# Reading an antibody interface on an aminotransferase domain

The surface this antibody covers has three parts: a helix with exposed nonpolar side chains, a neighboring strand with accessible backbone, and a loop presenting an asparagine and a tyrosine. It belongs to an aminotransferase class I/class II large domain-containing protein from Fusobacterium animalis.

Target sequence: MDKHLEKLRLNLKKKMEYMISELQKIKHLEIMHIPKGGFFIWVNLANYINSEKFYYKCRLRGLSILPGFIFYSSTEEVTSKIRISIVPSTIKEMKRGLEIIQDVLNNCDFKLN

Starting antibody Fv: VH: EVQLQESGAELMKPGASVKISCKATGYTLTDYEIEWIKQRPGHSLEWIGEIDPKNGNAYYNEKVKGKVTFTADASSNTAYMQLSSLTSEDSAVYYCARFTNSHQYWGQGTTLTVSS VL: DIELTQSPATLSVTPGDSVSLSCRASQSIYLVLHWYQQKSHESPRLLIKYSKTSASGIPSRFSGSGSGTDFTLSINSVETEDFGVYFCQQRSDEPRTFGGGTKLDIK

In silico complex, binder last:
Amino acid sequence: MDKHLEKLRLNLKKKMEYMISELQKIKHLEIMHIPKGGFFIWVNLANYINSEKFYYKCRLRGLSILPGFIFYSSTEEVTSKIRISIVPSTIKEMKRGLEIIQDVLNNCDFKLN
Amino acid sequence: EVQLQESGAELMKPGASVKISCKATGYTLTDYEIEWIKQRPGHSLEWIGEIDPKNGNAYYNEKVKGKVTFTADASSNTAYMQLSSLTSEDSAVYYCARFTNSHQYWGQGTTLTVSS
Amino acid sequence: DIELTQSPATLSVTPGDSVSLSCRASQSIYLVLHWYQQKSHESPRLLIKYSKTSASGIPSRFSGSGSGTDFTLSINSVETEDFGVYFCQQRSDEPRTFGGGTKLDIK
């Protein structure tokens, strides 16, 4: 039991470190904070990014079916925030979600209005 | 080239208020958050808080609650930090900074001296 | 608040020496640890971001390692321009705290 919990904790640490290491490479994002014990990351989009357009384009590419990627709705005070949970995601799923995010940010025009 | 230019050194008396400016050039201020950092002589750096210049929302370190107010003016591309009820403990260099995953830009620092 | 403890407080070396500076966090901050150099009367200069990634334009003699709570900045073959104070900062949680600093002095 204790050995199993140690292995799980180490695996979650590796996933978290992988996600942080990849997120830092994306210049349009900022890691805001990582709550203690939550195993998720709050990430903010730069203010010049239209968050609704960004999320819509990510959904078209399949982000909404990948576990752990949650884009907050306008019911929150900050609509530019993304919560990324690593507990439900495999490394392959995290990698795919990051690829979609990067592709949308690199290949889409965010100058609206 | 991105730069943050702070206002000049200030010499103030206890009890007064002061407003330090941080003018952004080379980018639109409202595109990124501005953070403020305090450094007393011979001490480490202390994060004061941050402001989102697009909407004016600010978050303050609990240690400075009630002491500091952040504002931003998009038309002048300038962020501001106001300190009130100054004491000798407020004597420090104050930096504004912009942090992103790829780059950091720091102002040159504003020296505030509070003496009776 | 997450406390960062830097050691040693002062490190006296001769140019050409190799050194390691320690930063320890009071709780896990994963890789969200940055290293800065500050020279007298100057703004901090980012050296290493996210524990291990060199900032743009930083000499290769600077490197970082660690994750979780224990972090190290290594300077291989210190040069005279490297003398100054080194700070670590965590950005894993607010308030985003700094360590107390390590002063690198010439022997």
């Amino acid at each position: 039991m204790d050995k199993h919990l140690e292995k799980l904790r180490l695996n979650l640490k590796k996933k978290m470190e992988y996600m942080i290491s990849e997120l830092q490479k994306i210049k349009h994002l900022e890691i805001m904070h990582i709550p203690k014990g939550g195993f998720f990351i709050w990430v903010n989009l730069a203010n010049y990014i239209n968050s609704e357009k960004f999320y819509y384009k990510c959904r078209l590419r399949g982000l909404s079916i990948l576990p752990g990627f949650i884009f907050y709705s306008s019911t929150e005070e900050v609509t530019s925030k993304i919560r990324i949970s690593i507990v439900p995601s495999t490394i392959k799923e995290m990698k795919r979600g990051l690829e979609i995010i990067q592709d949308v940010l690199n290949n889409c025009d965010f100058k609206l209005n | 080239e991105v730069q943050l230019q702070e206002s000049g050194a200030e010499l103030m008396k206890p009890g007064a208020s002061v407003k330090i400016s941080c003018k952004a050039t080379g980018y639109t201020l409202t595109d990124y958050e501005i953070e403020w950092i305090k450094q007393r002589p011979g001490h480490s750096l202390e994060w004061i808080g941050e402001i989102d210049p697009k909407n004016g929302n600010a978050y303050y370190n609990e240690k400075v609650k009630g002491k500091v107010t952040f504002t931003a003016d998009a038309s002048s591309n300038t962020a501001y930090m106001q300190l009130s009820s100054l004491t000798s403990e407020d004597s420090a260099v104050y930096y504004c900074a912009r942090f992103t995953n790829s780059h950091q830009y720091w102002g040159q620092g504003t020296t505030l001296t509070v003496s009776s | 608040d997450i406390e960062l403890t830097q050691s040693p407080a002062t490190l006296s070396v001769t140019p050409g020496d190799s050194v390691s500076l320690s930063c320890r966090a009071s709780q896990s901050i994963y890789l969200v640890l940055h290293w800065y150099q500050q020279k007298s009367h100057e703004s901090p200069r980012l050296l290493i971001k996210y524990s291990k990634t060199s900032a743009s334009g930083i000499p290769s003699r600077f490197s970082g390692s660690g994750s979780g709570t224990d972090f190290t900045l290594s300077i291989n073959s210190v040069e005279t321009e490297d003398f100054g104070v080194y700070f670590c900062q965590q950005r894993s949680d607010e308030p985003r705290t700094f360590g107390g600093g390590t002063k690198l002095d010439i022997k």

All structures here are modeled, and every verdict on binding is a prediction drawn from them, not a measurement. H: and L: mark the antibody's heavy and light chains, and unprefixed residues belong to the target. Numbering runs sequentially along each chain.

At the start, the light chain covers the helix around Ile20 and the stretch from Glu30 to Ile34. The heavy chain meets the helix's end and the loop at Asn47 and Tyr48. Each mutant is compared with the parent, the best design so far.

## L:R91W + L:R96Q

What happens when two CDR-L3 arginines become tryptophan and glutamine? The mutant ranks far worse. In the parent, L:Arg91 forms a salt bridge with Glu30, and L:Arg96 hydrogen-bonds to the Met32 backbone. The mutant cannot be placed reliably, so its contacts are unknown. Removing positive charge near an acidic residue is a plausible cost, though neither swap is tested alone.

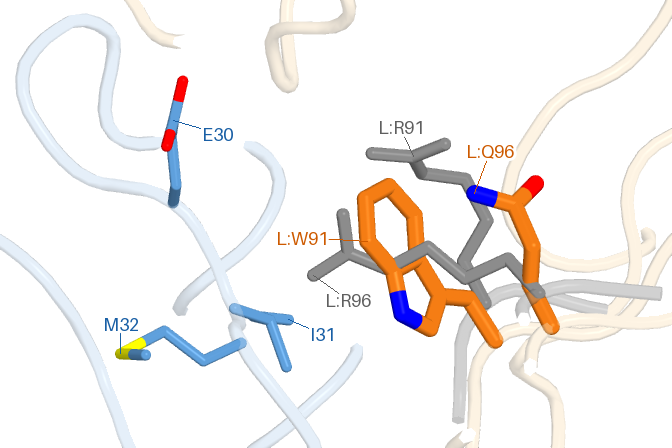
L:R91W + L:R96Q, with old side chains in gray, new ones in orange, and target residues Glu30, Ile31 and Met32 in blue. Throughout, dashed lines are the polar contacts of just the one model drawn; the text counts only contacts that most of the models share.

## H:D31W + H:P53L + L:R91I

How do tryptophan, leucine and isoleucine fare across three loops? Together they come out far behind in the prediction. The parent's H:Asp31 bonds backbone to backbone with Asn47 and rests against Tyr48, while H:Pro53 grazes Asn47. Isoleucine cannot replace the salt bridge from L:Arg91 to Glu30, but without a trustworthy model of the complex, the heavy-chain swaps remain suspects too.

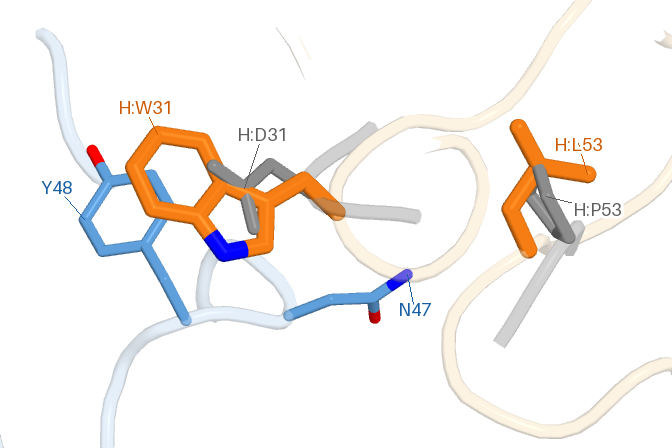
H:D31W + H:P53L beside Asn47 and Tyr48, with the mutant laid onto the parent's pose.

## H:T30N + L:Y50L + L:R96T

And if asparagine enters CDR-H1 while leucine and threonine enter the light chain? This ranks far worse, with no dependable binding position. The backbone bond from H:Thr30 to Asn47 need not depend on the side chain. The likelier costs are the L:Tyr50 ring, which lies across Ile20, Gln24 and Ile31, and the long reach of L:Arg96 to the Met32 backbone.

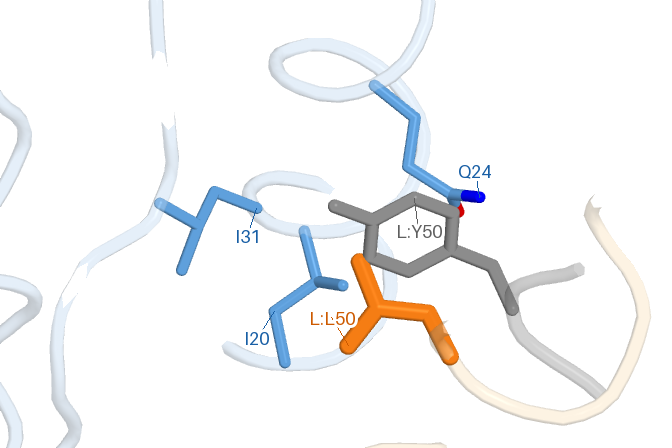
L:Y50L with Ile20, Gln24 and Ile31.

## H:N101L + L:Y50Q

What if a CDR-H3 asparagine becomes leucine and a CDR-L2 tyrosine becomes glutamine? The pair falls far behind, and the starting design remains the parent. H:Asn101 hydrogen-bonds to the backbone of Leu23, Ile26 and Leu29, where the helix ends. Leucine's side chain cannot do that, and glutamine lacks the flat face that L:Tyr50 offers Ile20 and Ile31. Either loss could matter, since the mutant's placement is too uncertain to interpret.

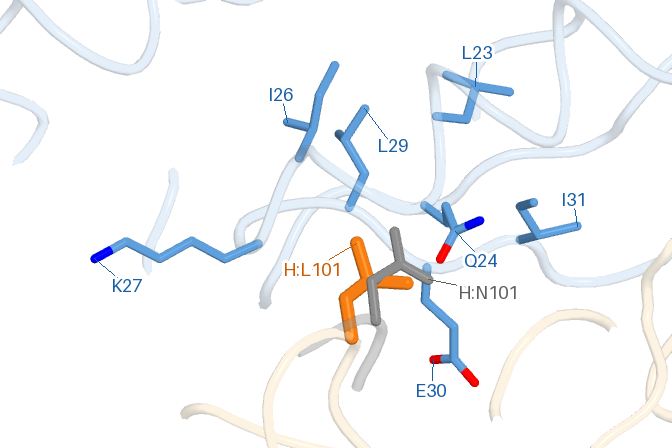
H:N101L overlaid on the parent's pose, near Leu23, Gln24, Ile26 and Leu29.

## H:T30Q + L:E94Y

Where do glutamine in CDR-H1 and tyrosine in CDR-L3 take the design? It comes out far ahead in the prediction and becomes the parent. H:Gln30 keeps threonine's backbone bond to Asn47. L:Glu94 has no steady partner, whereas L:Tyr94 settles against His33. An aromatic ring suits histidine's flat surface, so this added contact is the more likely explanation, although the swaps arrive together.

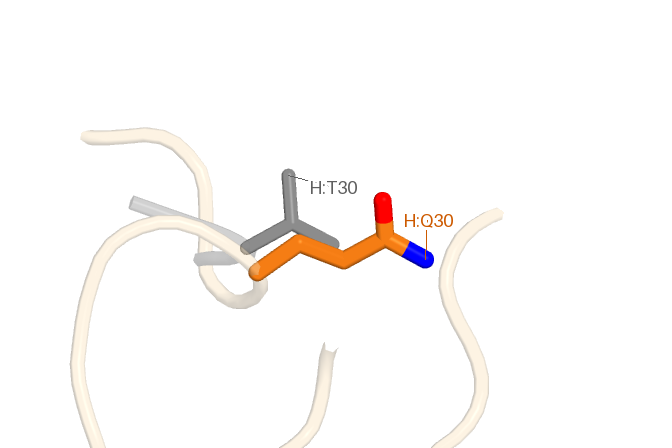
H:T30Q, with no target residue near enough to be drawn.

## H:N101Q + H:S102Q

What follows from two adjacent glutamines in CDR-H3? The mutant ranks better, and both are carried forward. H:Gln101 retains asparagine's bonds to the Leu23, Ile26 and Leu29 backbone, adds a bond to the Ile31 backbone, and engages Glu30. Where H:Ser102 only brushes Lys27, H:Gln102 lies against it and bonds to the Ile26 backbone. Longer polar side chains seem to reach more of the backbone exposed beyond the helix.

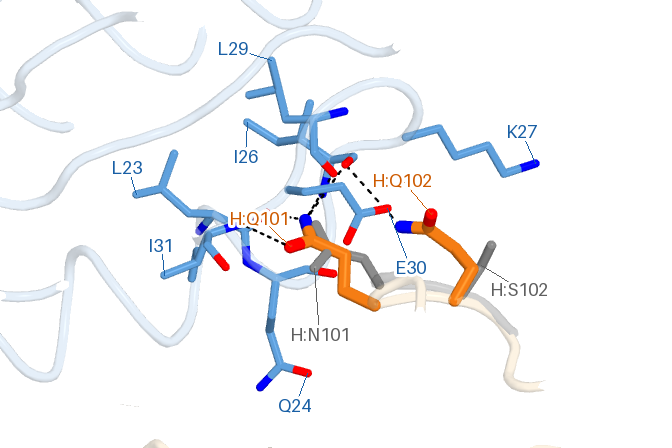
H:N101Q + H:S102Q among Leu23, Ile26, Lys27, Leu29, Glu30 and Ile31.

## H:E33K + H:Q104A + L:S92A

How does a charge reversal combined with two alanines compare? It comes out ahead, giving a new parent. H:Glu33 only skims Met32, and H:Lys33 lightly touches Glu30, Met32 and Asn44. Heavy position 104 has no steady contact before or after, and L:Ala92 preserves serine's backbone bond with Ile34.

Elsewhere, the salt bridge from L:Arg91 to Glu30 reappears, but H:Glu35 again sits near that like charge, and H:Gln101 loses its bonds to Ile26 and Leu29 while gaining contact with Lys27. A more positive environment for Glu30 may help, though these mixed changes do not settle the cause.

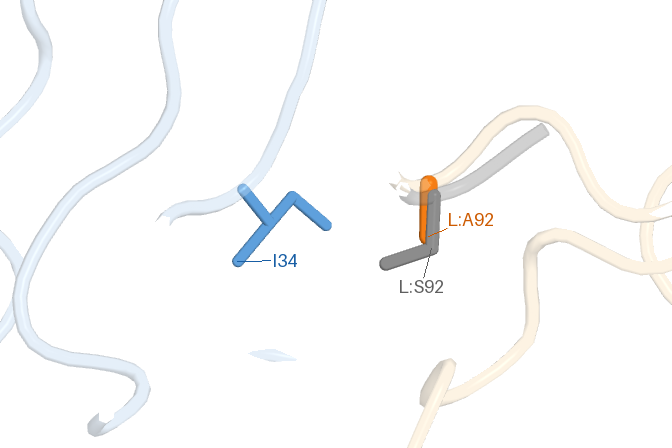
L:S92A next to Ile34.

## H:K54L + L:V32I + L:D93G

What comes of trading lysine for leucine, valine for isoleucine and aspartate for glycine? The ranking is about the same, so the parent stays. H:Leu54 still touches Asn47 but gives up lysine's hydrogen bond to its backbone. L:Ile32 keeps valine's contact with Ile20 and adds Ile34, while light position 93 remains at the fringe of His33. Small gains and losses may cancel, or each may matter little.

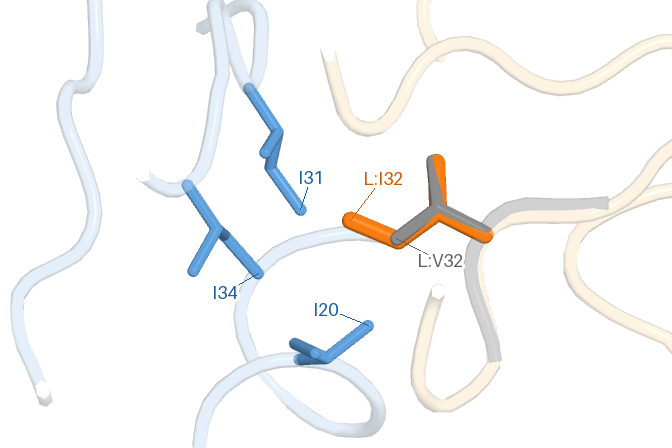
L:V32I facing Ile20, Ile31 and Ile34.

## H:Q30T + H:K54L + L:D93G

Suppose the same leucine and glycine accompany a return to threonine at heavy position 30: what then? The prediction is roughly level, and nothing is adopted. H:Leu54 again loses the hydrogen bond, and L:Gly93 hardly meets His33. Threonine makes the same backbone bond to Asn47 as glutamine, which supports the inference that L:Tyr94 drives the earlier large gain.

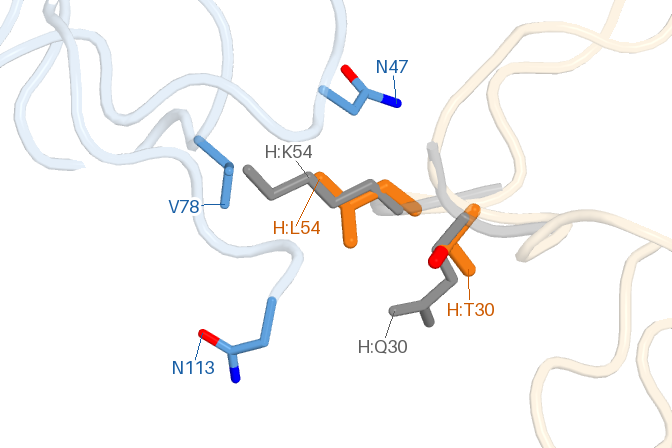
H:K54L + H:Q30T with Asn47, Val78 and Asn113.

## H:K54L + H:F99W

Does pairing that leucine with a CDR-H3 tryptophan change the picture? The mutant ranks about even with the parent, which is retained. H:Trp99 reaches Glu30, where phenylalanine has no lasting contact, and H:Gln101 recovers its bonds to Ile26 and Leu29. H:Leu54 touches Asn47 without bonding to it. Every mutant carrying this leucine is level, suggesting that lysine's hydrogen bond is dispensable.

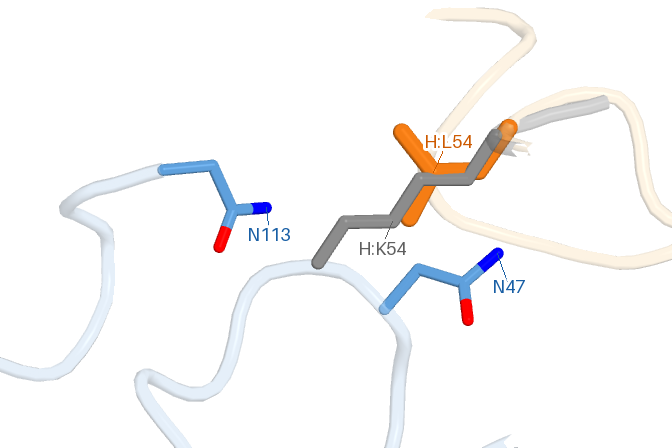
H:K54L near Asn47 and Asn113.

## H:Q102Y + L:Y50K

What about placing tyrosine in CDR-H3 and lysine in CDR-L2? The prediction puts this mutant far behind. H:Tyr102 keeps the Lys27 contact and bonds to the Lys25 backbone. L:Lys50 touches Gln24 and bonds to its backbone, but abandons Ile20 and Ile31. The backbone bond between H:Asp31 and Asn47 also disappears. New hydrogen bonds apparently fail to make up for these losses, with the uncovered nonpolar patch a likely cost.

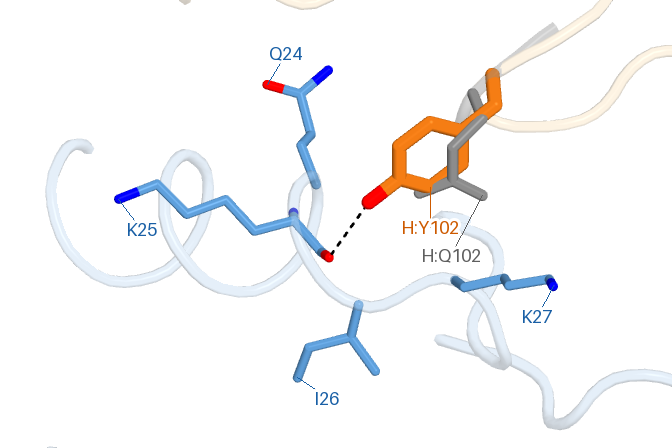
H:Q102Y alongside Gln24, Lys25, Ile26 and Lys27.

## L:V32L + L:Y50P + L:T53L

How does the light chain take two leucines and a proline? It ranks worse. L:Leu32 extends from Ile20 to Ile31 and Ile34, but L:Pro50 keeps only Gln24 among tyrosine's partners, and L:Leu53 loses threonine's hydrogen bond to Gln24. L:Leu32 may partly cover the vacated patch, which could explain why the drop is smaller than in other mutants lacking the aromatic ring.

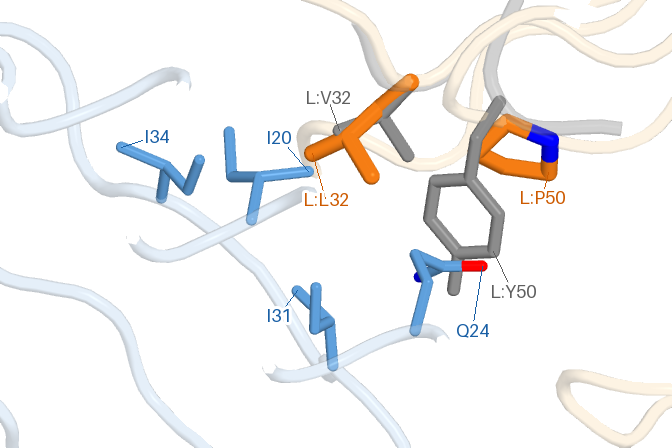
L:V32L + L:Y50P with Ile20, Gln24, Ile31 and Ile34.

## H:Y32L + L:Y50Q

What happens when a tyrosine on each chain is exchanged, one for leucine and one for glutamine? The result ranks far worse. H:Tyr32 leans on Tyr48, whereas H:Leu32 merely grazes Ala46 and Asn47. L:Gln50 holds on to Gln24 but not Ile20 or Ile31. Aromatic contact is lost at separate sites, so the penalty cannot be assigned to either alone.

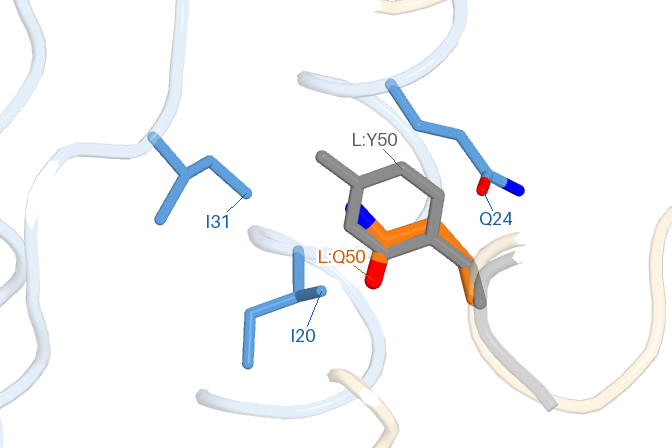
L:Y50Q beside Ile20, Gln24 and Ile31.

## L:V32Y + L:Y94S

And if CDR-L1 receives a tyrosine while the one in CDR-L3 becomes serine? This mutant comes out far behind. L:Tyr32 goes beyond valine's Ile20 contact to reach Ile31, Ile34 and the Met32 backbone. However, L:Ser94 lets go of His33, and both H:Asp31 and H:Asp52 lose bonds to Asn47. That fits an important role for L:Tyr94, though the bulky new ring might also shift the antibody unfavorably.

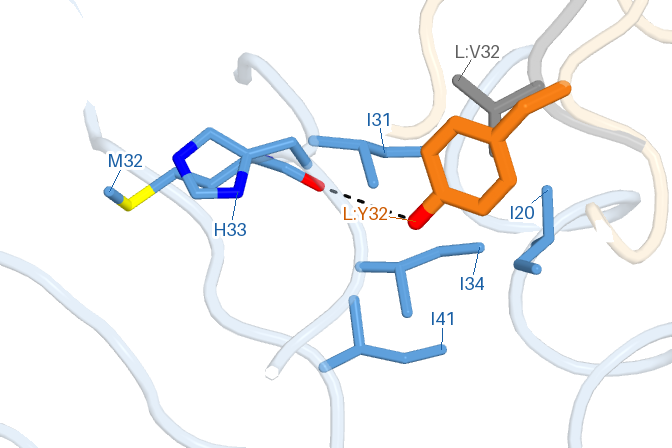
L:V32Y among Ile20, Ile31, Met32, His33 and Ile34.

## H:D31Q + L:Y50F

Where does glutamine for aspartate, with phenylalanine for tyrosine, land? It roughly ties with the parent and is not kept. H:Gln31 stays against Tyr48 but loses the backbone bond with Asn47. L:Phe50 preserves the contacts with Ile20, Gln24 and Ile31. Set beside leucine, glutamine, lysine and proline at this position, it suggests that the aromatic ring matters and the hydroxyl adds little.

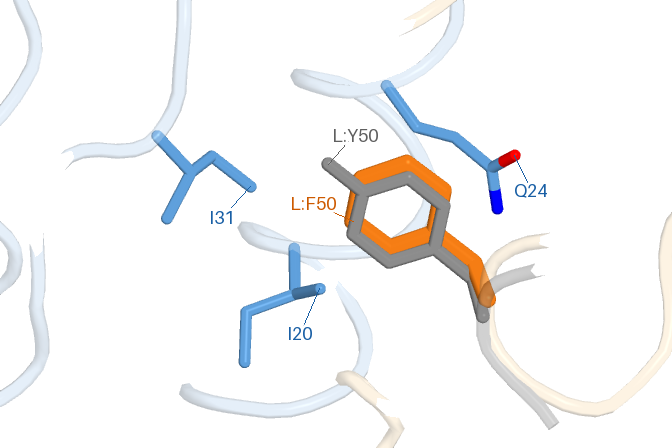
L:Y50F against Ile20, Gln24 and Ile31.

## H:D31I + H:Q101L

What do isoleucine in CDR-H1 and leucine in CDR-H3 bring? The mutant ranks worse. H:Ile31 keeps aspartate's contacts with Asn47 and Tyr48 and adds Ala46 and Leu112. H:Leu101 nestles among Leu23, Gln24, Leu29, Glu30 and Ile31 and bonds backbone to backbone with Leu29, but loses glutamine's bond to Leu23. Covering polar backbone with a nonpolar side chain may be costly. H:Tyr32 also leaves Tyr48, and H:Glu50 approaches the like-charged Glu30, so other causes remain possible.

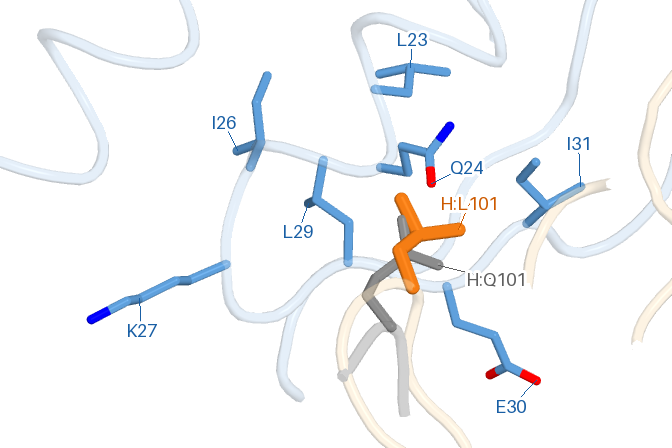
H:Q101L surrounded by Leu23, Gln24, Leu29, Glu30 and Ile31.

## What this target wants from a binder

The best design overall carries H:T30Q + H:E33K + H:N101Q + H:S102Q + H:Q104A + L:S92A + L:E94Y. It ranks far better than the start, and its interface is modeled with confidence.

Final sequence: VH: EVQLQESGAELMKPGASVKISCKATGYTLQDYKIEWIKQRPGHSLEWIGEIDPKNGNAYYNEKVKGKVTFTADASSNTAYMQLSSLTSEDSAVYYCARFTQQHAYWGQGTTLTVSS VL: DIELTQSPATLSVTPGDSVSLSCRASQSIYLVLHWYQQKSHESPRLLIKYSKTSASGIPSRFSGSGSGTDFTLSINSVETEDFGVYFCQQRADYPRTFGGGTKLDIK

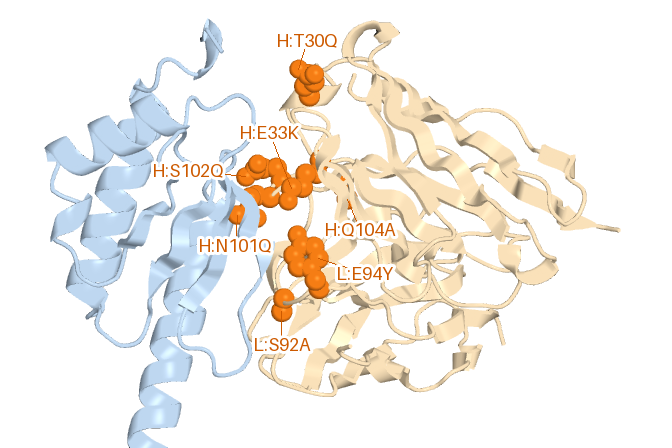
The whole final complex, with the target in pale blue, the antibody in pale orange, and side chains that differ from the start as orange spheres.

The predictions favor aromatic rings at two light-chain sites: tyrosine or phenylalanine at position 50, over Ile20 and Ile31, and tyrosine at position 94, against His33. At the helix's end they favor polar amides, with H:Gln101 bonding to exposed backbone and H:Gln102 alongside Lys27.

Near Glu30 and Met32, positive charge appears preferable, as supplied by L:Arg91, L:Arg96 and perhaps H:Lys33. The target's loop is held by hydrogen bonds to Asn47 and by H:Tyr32 against Tyr48. Heavy position 30 and light position 92 bond through their backbones and seem to allow some choice of side chain.

The predictions argue against removing those rings or arginines, or putting leucine at heavy position 101. Extra bulk at light position 32 or heavy position 99 adds contact without a demonstrated predicted gain. Because every mutant combines swaps, each of these preferences remains an inference.